The target is a stress-response A/B barrel domain-containing protein.

Target sequence: MQRRNFITGTAAAALASGILSKTVIDEIAPAKQFYNHYLLFWLKKDLTAQEVANFPQFFEELGKLPYLKSIHYGGPANSSPRKVLDNSFSYNVVMTFDSLEDLETYGKLPKHLEIVKKYSVYWDKMQVHDSVLK

Starting minibinder: GKKLTIKEALDKYSDDFMELMEYWFMYKNNEGPYSKEDLEELIEMIKDFIEELKEFIKEEYENIDYDSKKDLEILLDVMEDIYDELEEEKKKQ

Predicted complex (target, then binder):
């Protein structure tokens, strides 16, 4: 007995969360929190120095798209070593949004998806953290 | 199922694209080698997306506003690139 869908569950959870956001918007409350979309990138080891230096164009292109409140990017801070520090990433980016709806709408923009595909050849790994900030 | 408005199509095809892109990211992040059957299933899902979107664009060709057509064609072009990459990967298995 075969299943057509070998990856399940993740999209259904995202759909359920959207209902609650609608109710909050209807009450016309002042925004007291914002959303952080934080990514870490580990670039391929065989990139040339020029290719590594070019990678931040990815973040420049992302920054031109609508719904985004702010974008800042960089790399490891080179602070004094400690066991709890993980400085293994190549680049990181902090993107903020005024609402969860803006974050999700941004992620679905066809131009955003095209930019992600264009630069995806640069990395071995990425990691994403979505969080609420005050 | 039913005939979609242009706005409904953009929402639907963007959602479908994101789901497929997520599966493709899991593959790209080396979250384990996929079996040949898993890869073939992903390729079939992508092929279905491409066929459905092409048919929609063809049927609504004269009704799609310029910006919406550009957006739908972006989704199509990117997914066709992913399809080609995965078909080549399948040949290596």
């Amino acid at each position: 007995m075969q299943r057509r869908n070998f990856i399940t569950g993740t999209a259904a959870a995202a759909l359920a969360s959207g209902i609650l956001s609608k109710t909050v918007i209807d009450e016309i409350a002042p925004a007291k929190q914002f959303y952080n979309h934080y990514l870490l990138f580990w670039l391929k080891k065989d990139l040339t120095a020029q290719e590594v230096a070019n990678f931040p164009q990815f973040f420049e292109e992302l920054g031109k798209l609508p719904y985004l409140k702010s974008i800042h990017y960089g790399g490891p801070a080179n602070s004094s070593p400690r066991k709890v520090l993980d400085n293994s990433f190549s680049y990181n980016v902090v993107m903020t949004f005024d609402s969860l709806e803006d974050l999700e709408t941004y992620g679905k923009l066809p131009k955003h998806l095209e930019i992600v595909k264009k630069y995806s050849v640069y990395w071995d790994k990425m990691q994403v953290h979505d969080s609420v900030l005050k | 199922g039913k005939k979609l408005t242009i706005k409904e199509a953009l929402d639907k095809y963007s959602d479908d694209f994101m789901e497929l892109m997520e599966y493709w990211f899991m593959y790209k992040n080396n979250e384990g080698p996929y079996s040949k059957e898993d890869l073939e299933e992903l390729i079939e899902m992508i092929k279905d997306f491409i066929e459905e979107l092409k048919e929609f664009i063809k049927e609504e060709y004269e009704n799609i506003d310029y910006d919406s057509k550009k957006d739908l064609e972006i989704l199509l072009d990117v997914m066709e690139d992913i399809y080609d990459e995965l078909e080549e990967e399948k040949k290596k298995q």

Every structure and binding outcome here is a prediction, with no experimental measurement behind it.

Q: Is it correct to say that M18Y/M26E/Y34W outperforms the starting design?

A: Incorrect; it is predicted to underperform. In binder helix 1, Met18 lies against target Gly107, Lys108 and Leu113, whereas tyrosine keeps only Lys108. Loop residue 34 loses target Phe6. New hydrogen bonds, from binder Glu26 to target Thr10 and binder Asn29 to the target Met126 backbone, apparently do not compensate.

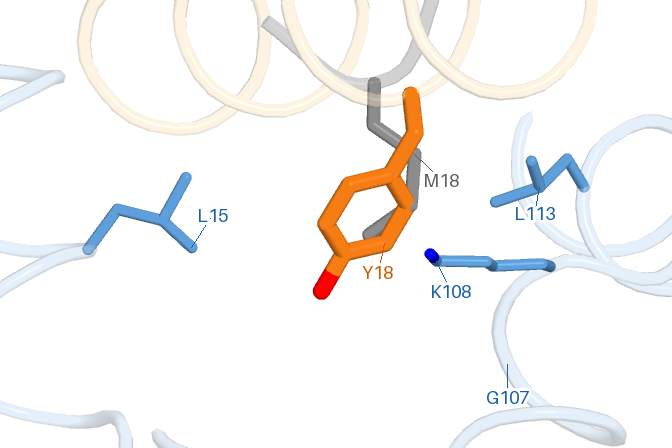
M18Y, with the old side chain gray, the new one orange, and target Leu15, Gly107, Lys108 and Leu113 blue. Each close-up shows one of several predicted models, with close polar atoms joined by dashes; the text follows the consensus of the predictions, so the two can differ.

Q: Would M18Y/L42F/M45Y be a gain or a loss for binding?

A: A predicted loss. Binder Tyr18 again misses target Leu113, and neither new aromatic ring in helix 2 finds a lasting contact. Binder Tyr34 and Asp38 also leave target Phe6. No single replacement can be blamed.

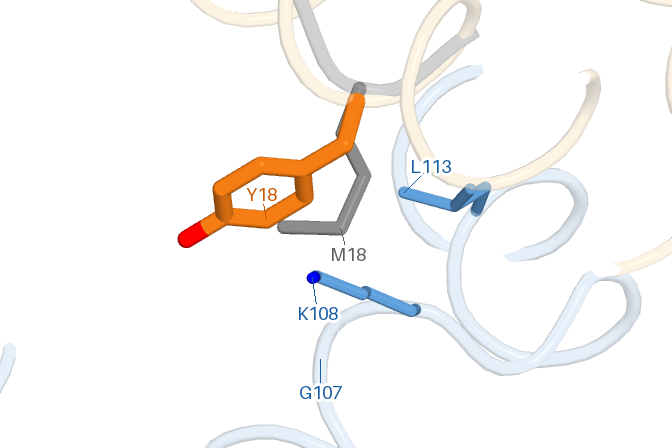
M18Y beside target Gly107, Lys108 and Leu113.

Q: Would D38E be preferred over the running best?

A: No; neither is expected to bind better. The longer acid in helix 2 loses target Phe6, while binder Asp11 gains a salt bridge to target Lys108. These changes may offset each other.

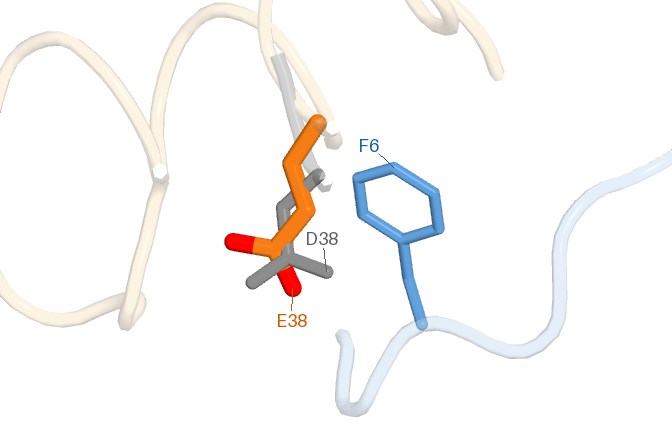
D38E with target Phe6.

Q: Does E19D/W24F/E37K tend to improve or spoil binding?

A: It spoils predicted binding severely, leaving no reliable bound arrangement. In helix 1, binder Trp24 ordinarily rests on target Lys117 and Ser120, while neither replaced glutamate holds a steady contact. A smaller ring may cover that patch poorly, though the charge reversal in helix 2 could also matter.

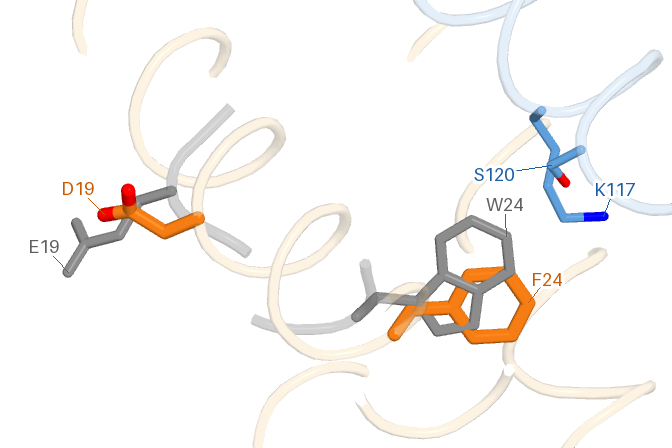
W24F and E19D with target Lys117 and Ser120.

Q: Does M45Y compromise binding?

A: Yes, modelled binding is compromised. Neither side chain at this helix 2 position engages the target, so the effect seems indirect. The binder shifts, parting its Met18 from target Lys108 and its Tyr34 and Asp38 from target Phe6.

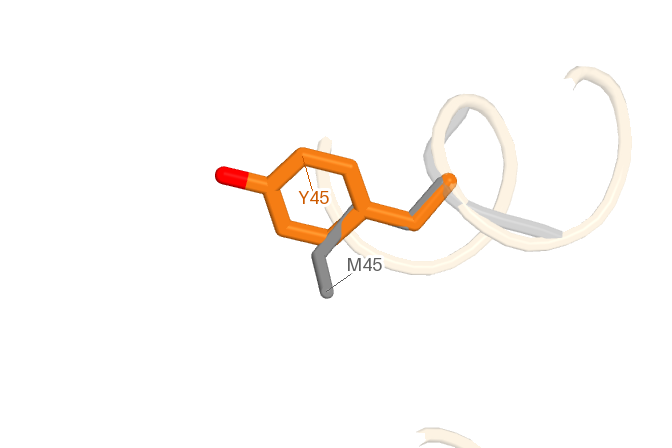
M45Y, with the old binder laid onto the new pose and no target residue near enough to draw.

Q: True or false: M18Y alone would cost the binder some of its binding.

A: True, and the predicted loss is large. Tyrosine gives up target Gly107 and Leu113. The binder moves, losing its Asp15 salt bridge to target Lys108 and contacts with target Phe6. Flexible methionine probably fits this helical surface better than a rigid ring. Binder Asn29 gains its hydrogen bond to target Met126, which evidently is not enough.

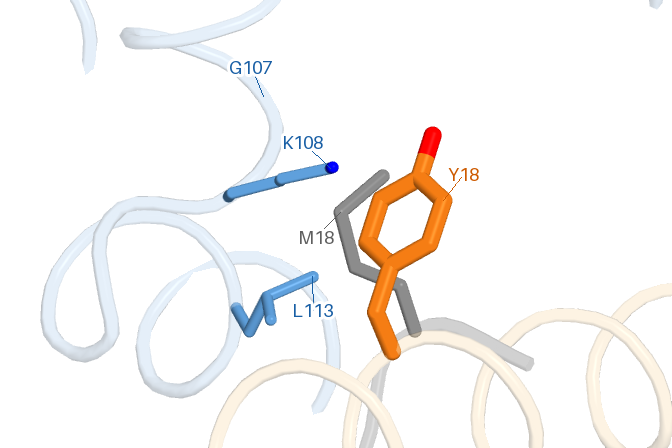
M18Y with target Gly107, Lys108 and Leu113.

Q: Is it correct to say that S14W outperforms the running best?

A: Incorrect; it is predicted to do far worse. Ser14, in binder helix 1, only grazes target Lys108 and Pro110, and with tryptophan the binder cannot be placed with confidence. A light contact need not mean spare room: the bulky ring may crowd the interface.

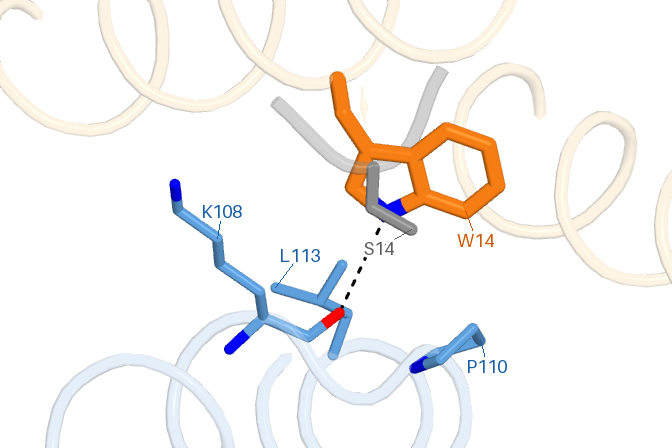
S14W with target Lys108, Pro110 and Leu113.

Q: Would M21L be a gain or a loss?

A: A computed loss. In helix 1, methionine brushes target Leu113 and Lys117, while leucine brushes Val116 instead. Binder Met18 loses target Gly107, and binder Tyr34 and Asp38 lose target Phe6. Both side chains are hydrophobic, so leucine's branched shape may be what unsettles the fit.

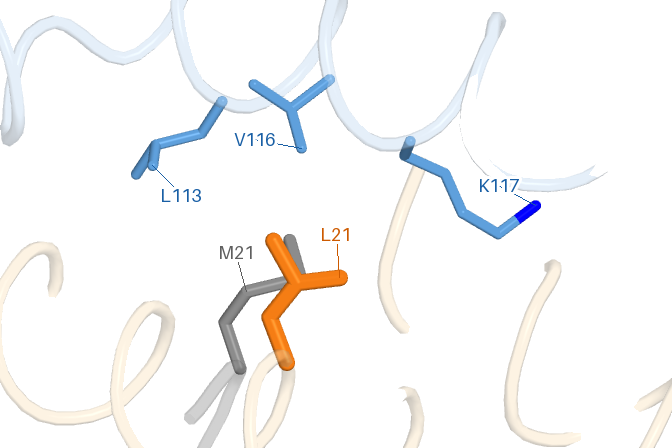
M21L with target Leu113, Val116 and Lys117.

Q: Would F25L/Y34W/D81S be preferred over the running best?

A: Yes, it is predicted to bind far better, and it replaces the starting design as the running best. In helix 3, Asp81 scarcely reaches target Lys117, but serine sits against it and forms a hydrogen bond. In helix 1, Phe25 covers target Val116, Trp123 and Met126, whereas leucine only skims Trp123. Loop residue Trp34 leaves target Phe6.

The binder resettles, with its Lys28 on target Ser120 and its Asn29 hydrogen-bonded to the target Met126 backbone. Less bulk may permit this seating, but the credit belongs to the three replacements together.

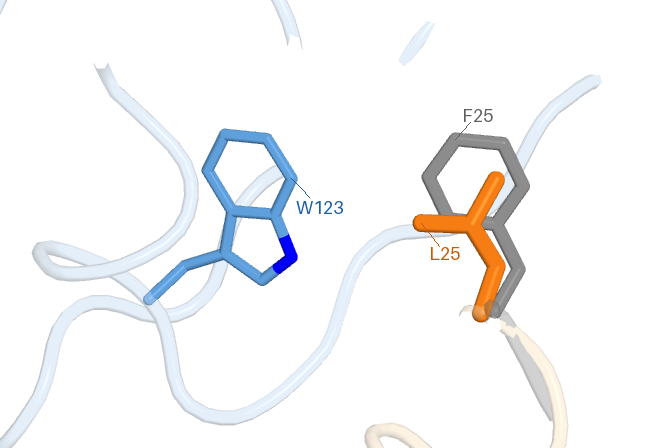
F25L with target Trp123, the old binder laid onto the new pose.

Q: Does D71E/I74V/I82M tend to improve or spoil binding?

A: It spoils predicted binding badly. These helix 3 positions keep their target partners, Pro110, Glu114 and Lys117, so their own contacts do not explain the result. The binder shifts, however, and its Met21 and Lys28 lose target Val116 and Ser120, respectively. Conservative changes on one helix may dislodge another.

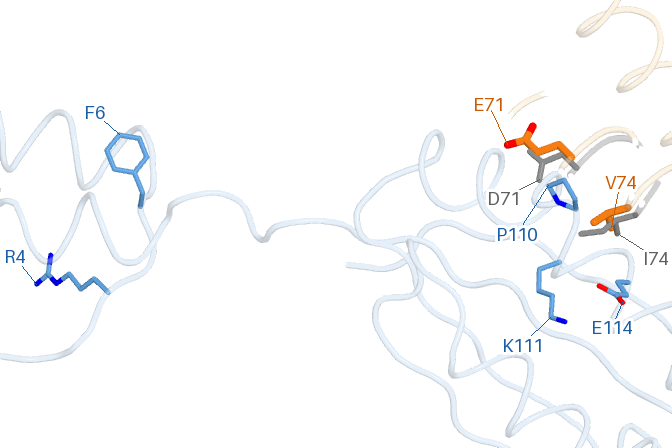
I74V and D71E with target Arg4, Phe6, Pro110, Lys111 and Glu114.

Q: Does Y66V/D71M/I82E compromise binding?

A: Yes, heavily in the prediction, and no dependable complex emerges. In helix 3 of the running best, Asp71 meets target Pro110 and Ile82 meets target Lys117, while Tyr66 has no lasting target partner. Swapping charged and hydrophobic character at those contacts could be responsible, as could a disturbed binder fold.

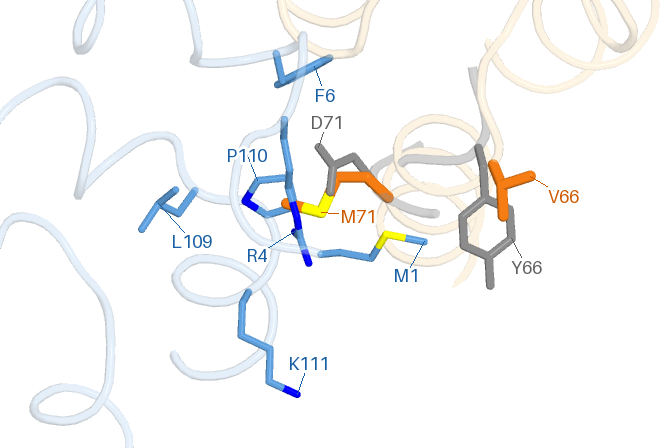
D71M and Y66V laid onto the earlier design's pose, with target residues including Leu109, Pro110 and Lys111.

Q: True or false: D15G would cost the binder some of its binding.

A: True; much of the predicted binding is lost. Binder Asp15 lightly touches target Lys108, and glycine makes no steady contact. The binder shifts, and its Ser81 no longer nestles against target Lys117. Glycine may both loosen helix 1 and remove a useful attraction to Lys108.

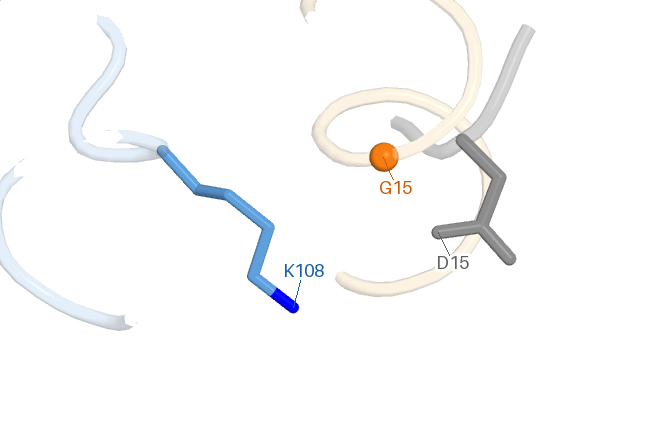
D15G with target Lys108.

Q: Is it correct to say that F17V outperforms the running best?

A: Correct; it is predicted to bind better and becomes the running best. Valine keeps this helix 1 position's contact with target Leu113. As the binder shifts, its Asp11 gains a salt bridge to target Lys108, while its Val78 leaves target Lys117. The smaller hydrophobic group may let the helix sit more favorably.

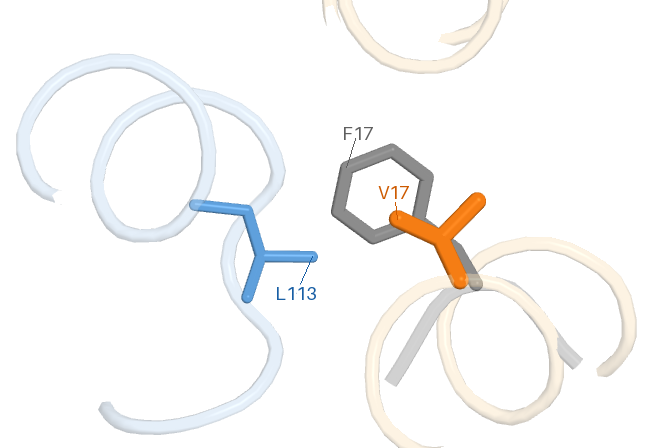
F17V with target Leu113, the old binder laid onto the new pose.

Q: Would P33S be a gain or a loss?

A: Neither, by prediction, and it is not carried forward. This binder loop position has no lasting target contact with either side chain, which probably explains its tolerance.

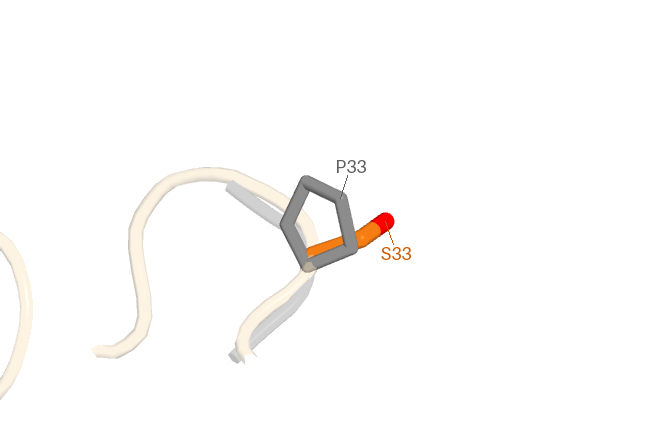
P33S, with no target residue near enough to draw.

Q: Would M45Y now be preferred over the running best?

A: No; neither is expected to bind better. Binder position 45 still does not engage the target. The same replacement hurts the starting design, so its effect appears to depend on the surrounding sequence and seating.

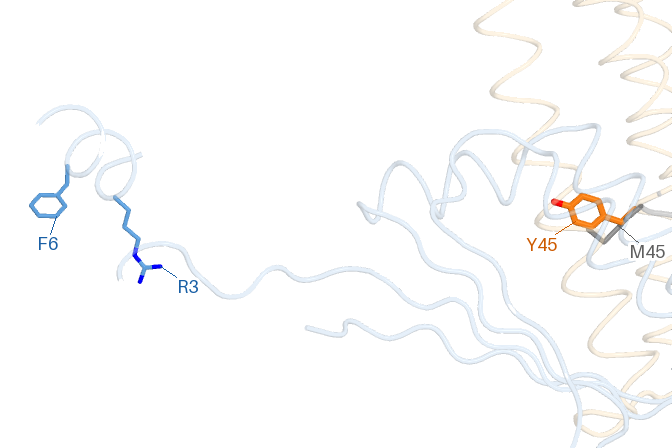
M45Y with target Arg3 and Phe6.

Q: Does L42S/D48E/D71N tend to improve or spoil binding?

A: It tends to spoil modelled binding. Binder Asn71 keeps target Pro110, and the helix 2 positions stay out of contact. Binder Ser14, Met21 and Leu25 even gain interactions with target Lys108, Lys117 and Trp123, respectively, so contacts do not explain the decline. Polar serine in place of Leu42 might weaken the binder's own packing.

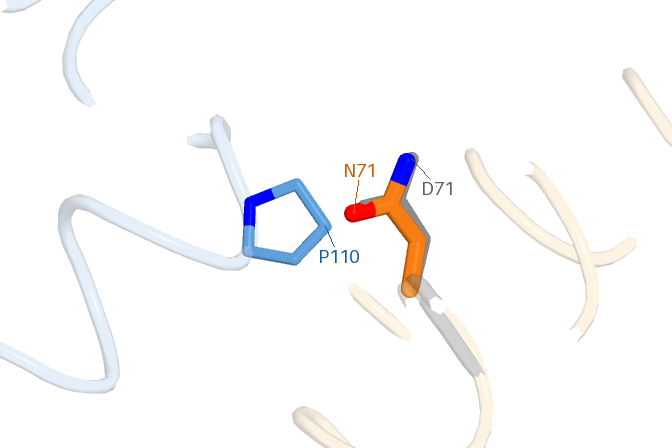
D71N with target Pro110.

Q: Does D38E compromise binding in the running best?

A: No, predicted binding is intact, though no better, and the replacement is not kept. Neither acid at this helix 2 position holds onto the target, so the extra length probably matters little.

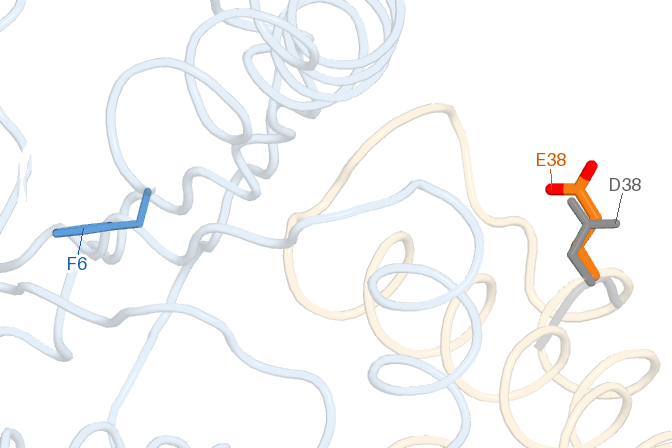
D38E with target Phe6.

The best design overall carries F17V/F25L/Y34W/D81S and is predicted to bind far better than the start, with a confidently modelled interface.

Final sequence: GKKLTIKEALDKYSDDVMELMEYWLMYKNNEGPWSKEDLEELIEMIKDFIEELKEFIKEEYENIDYDSKKDLEILLDVMESIYDELEEEKKKQ

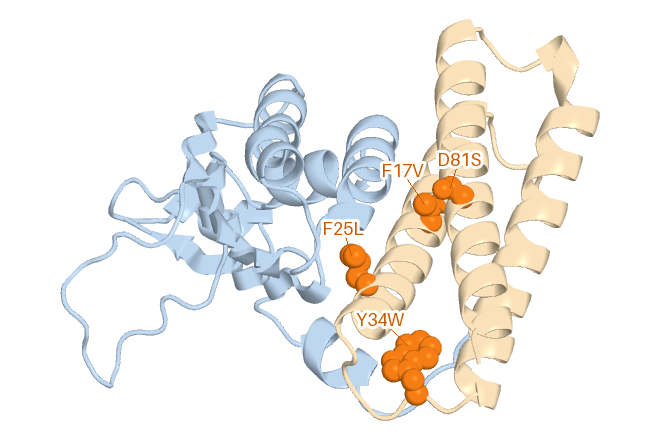
The final complex, with the target pale blue, the binder pale orange and side chains that differ from the start as orange spheres.

The predictions favor a binder that lays helices 1 and 3 along the target's helical stretch from Lys108 to Ser120. On helix 1, acidic Asp11 and Asp15 pair with target Lys108, and flexible Met18 rests against it. Hydrophobic Val17 and Met21 cover target Leu113, with Met21 also reaching Val116. Broad Trp24 spans target Lys117 and Ser120, while binder Lys28 and Asn29 hydrogen-bond to the target backbone at Ser120 and Met126.

On helix 3, Asp71 and aliphatic Ile74, Leu75 and Val78 cover the patch formed by target Pro110 and Glu114. Target Lys117 receives a hydrogen bond from small, polar Ser81, hydrophobic contact from Ile82 and a salt bridge from Glu85. Contact with target Phe6 appears dispensable in this arrangement.

The predictions disfavor tryptophan at binder position 14, glycine at 15, tyrosine at 18 and leucine at 21. They also suggest caution in shrinking Trp24 or altering Asp71, Ile74 and Ile82, although those warnings rest only on combined replacements.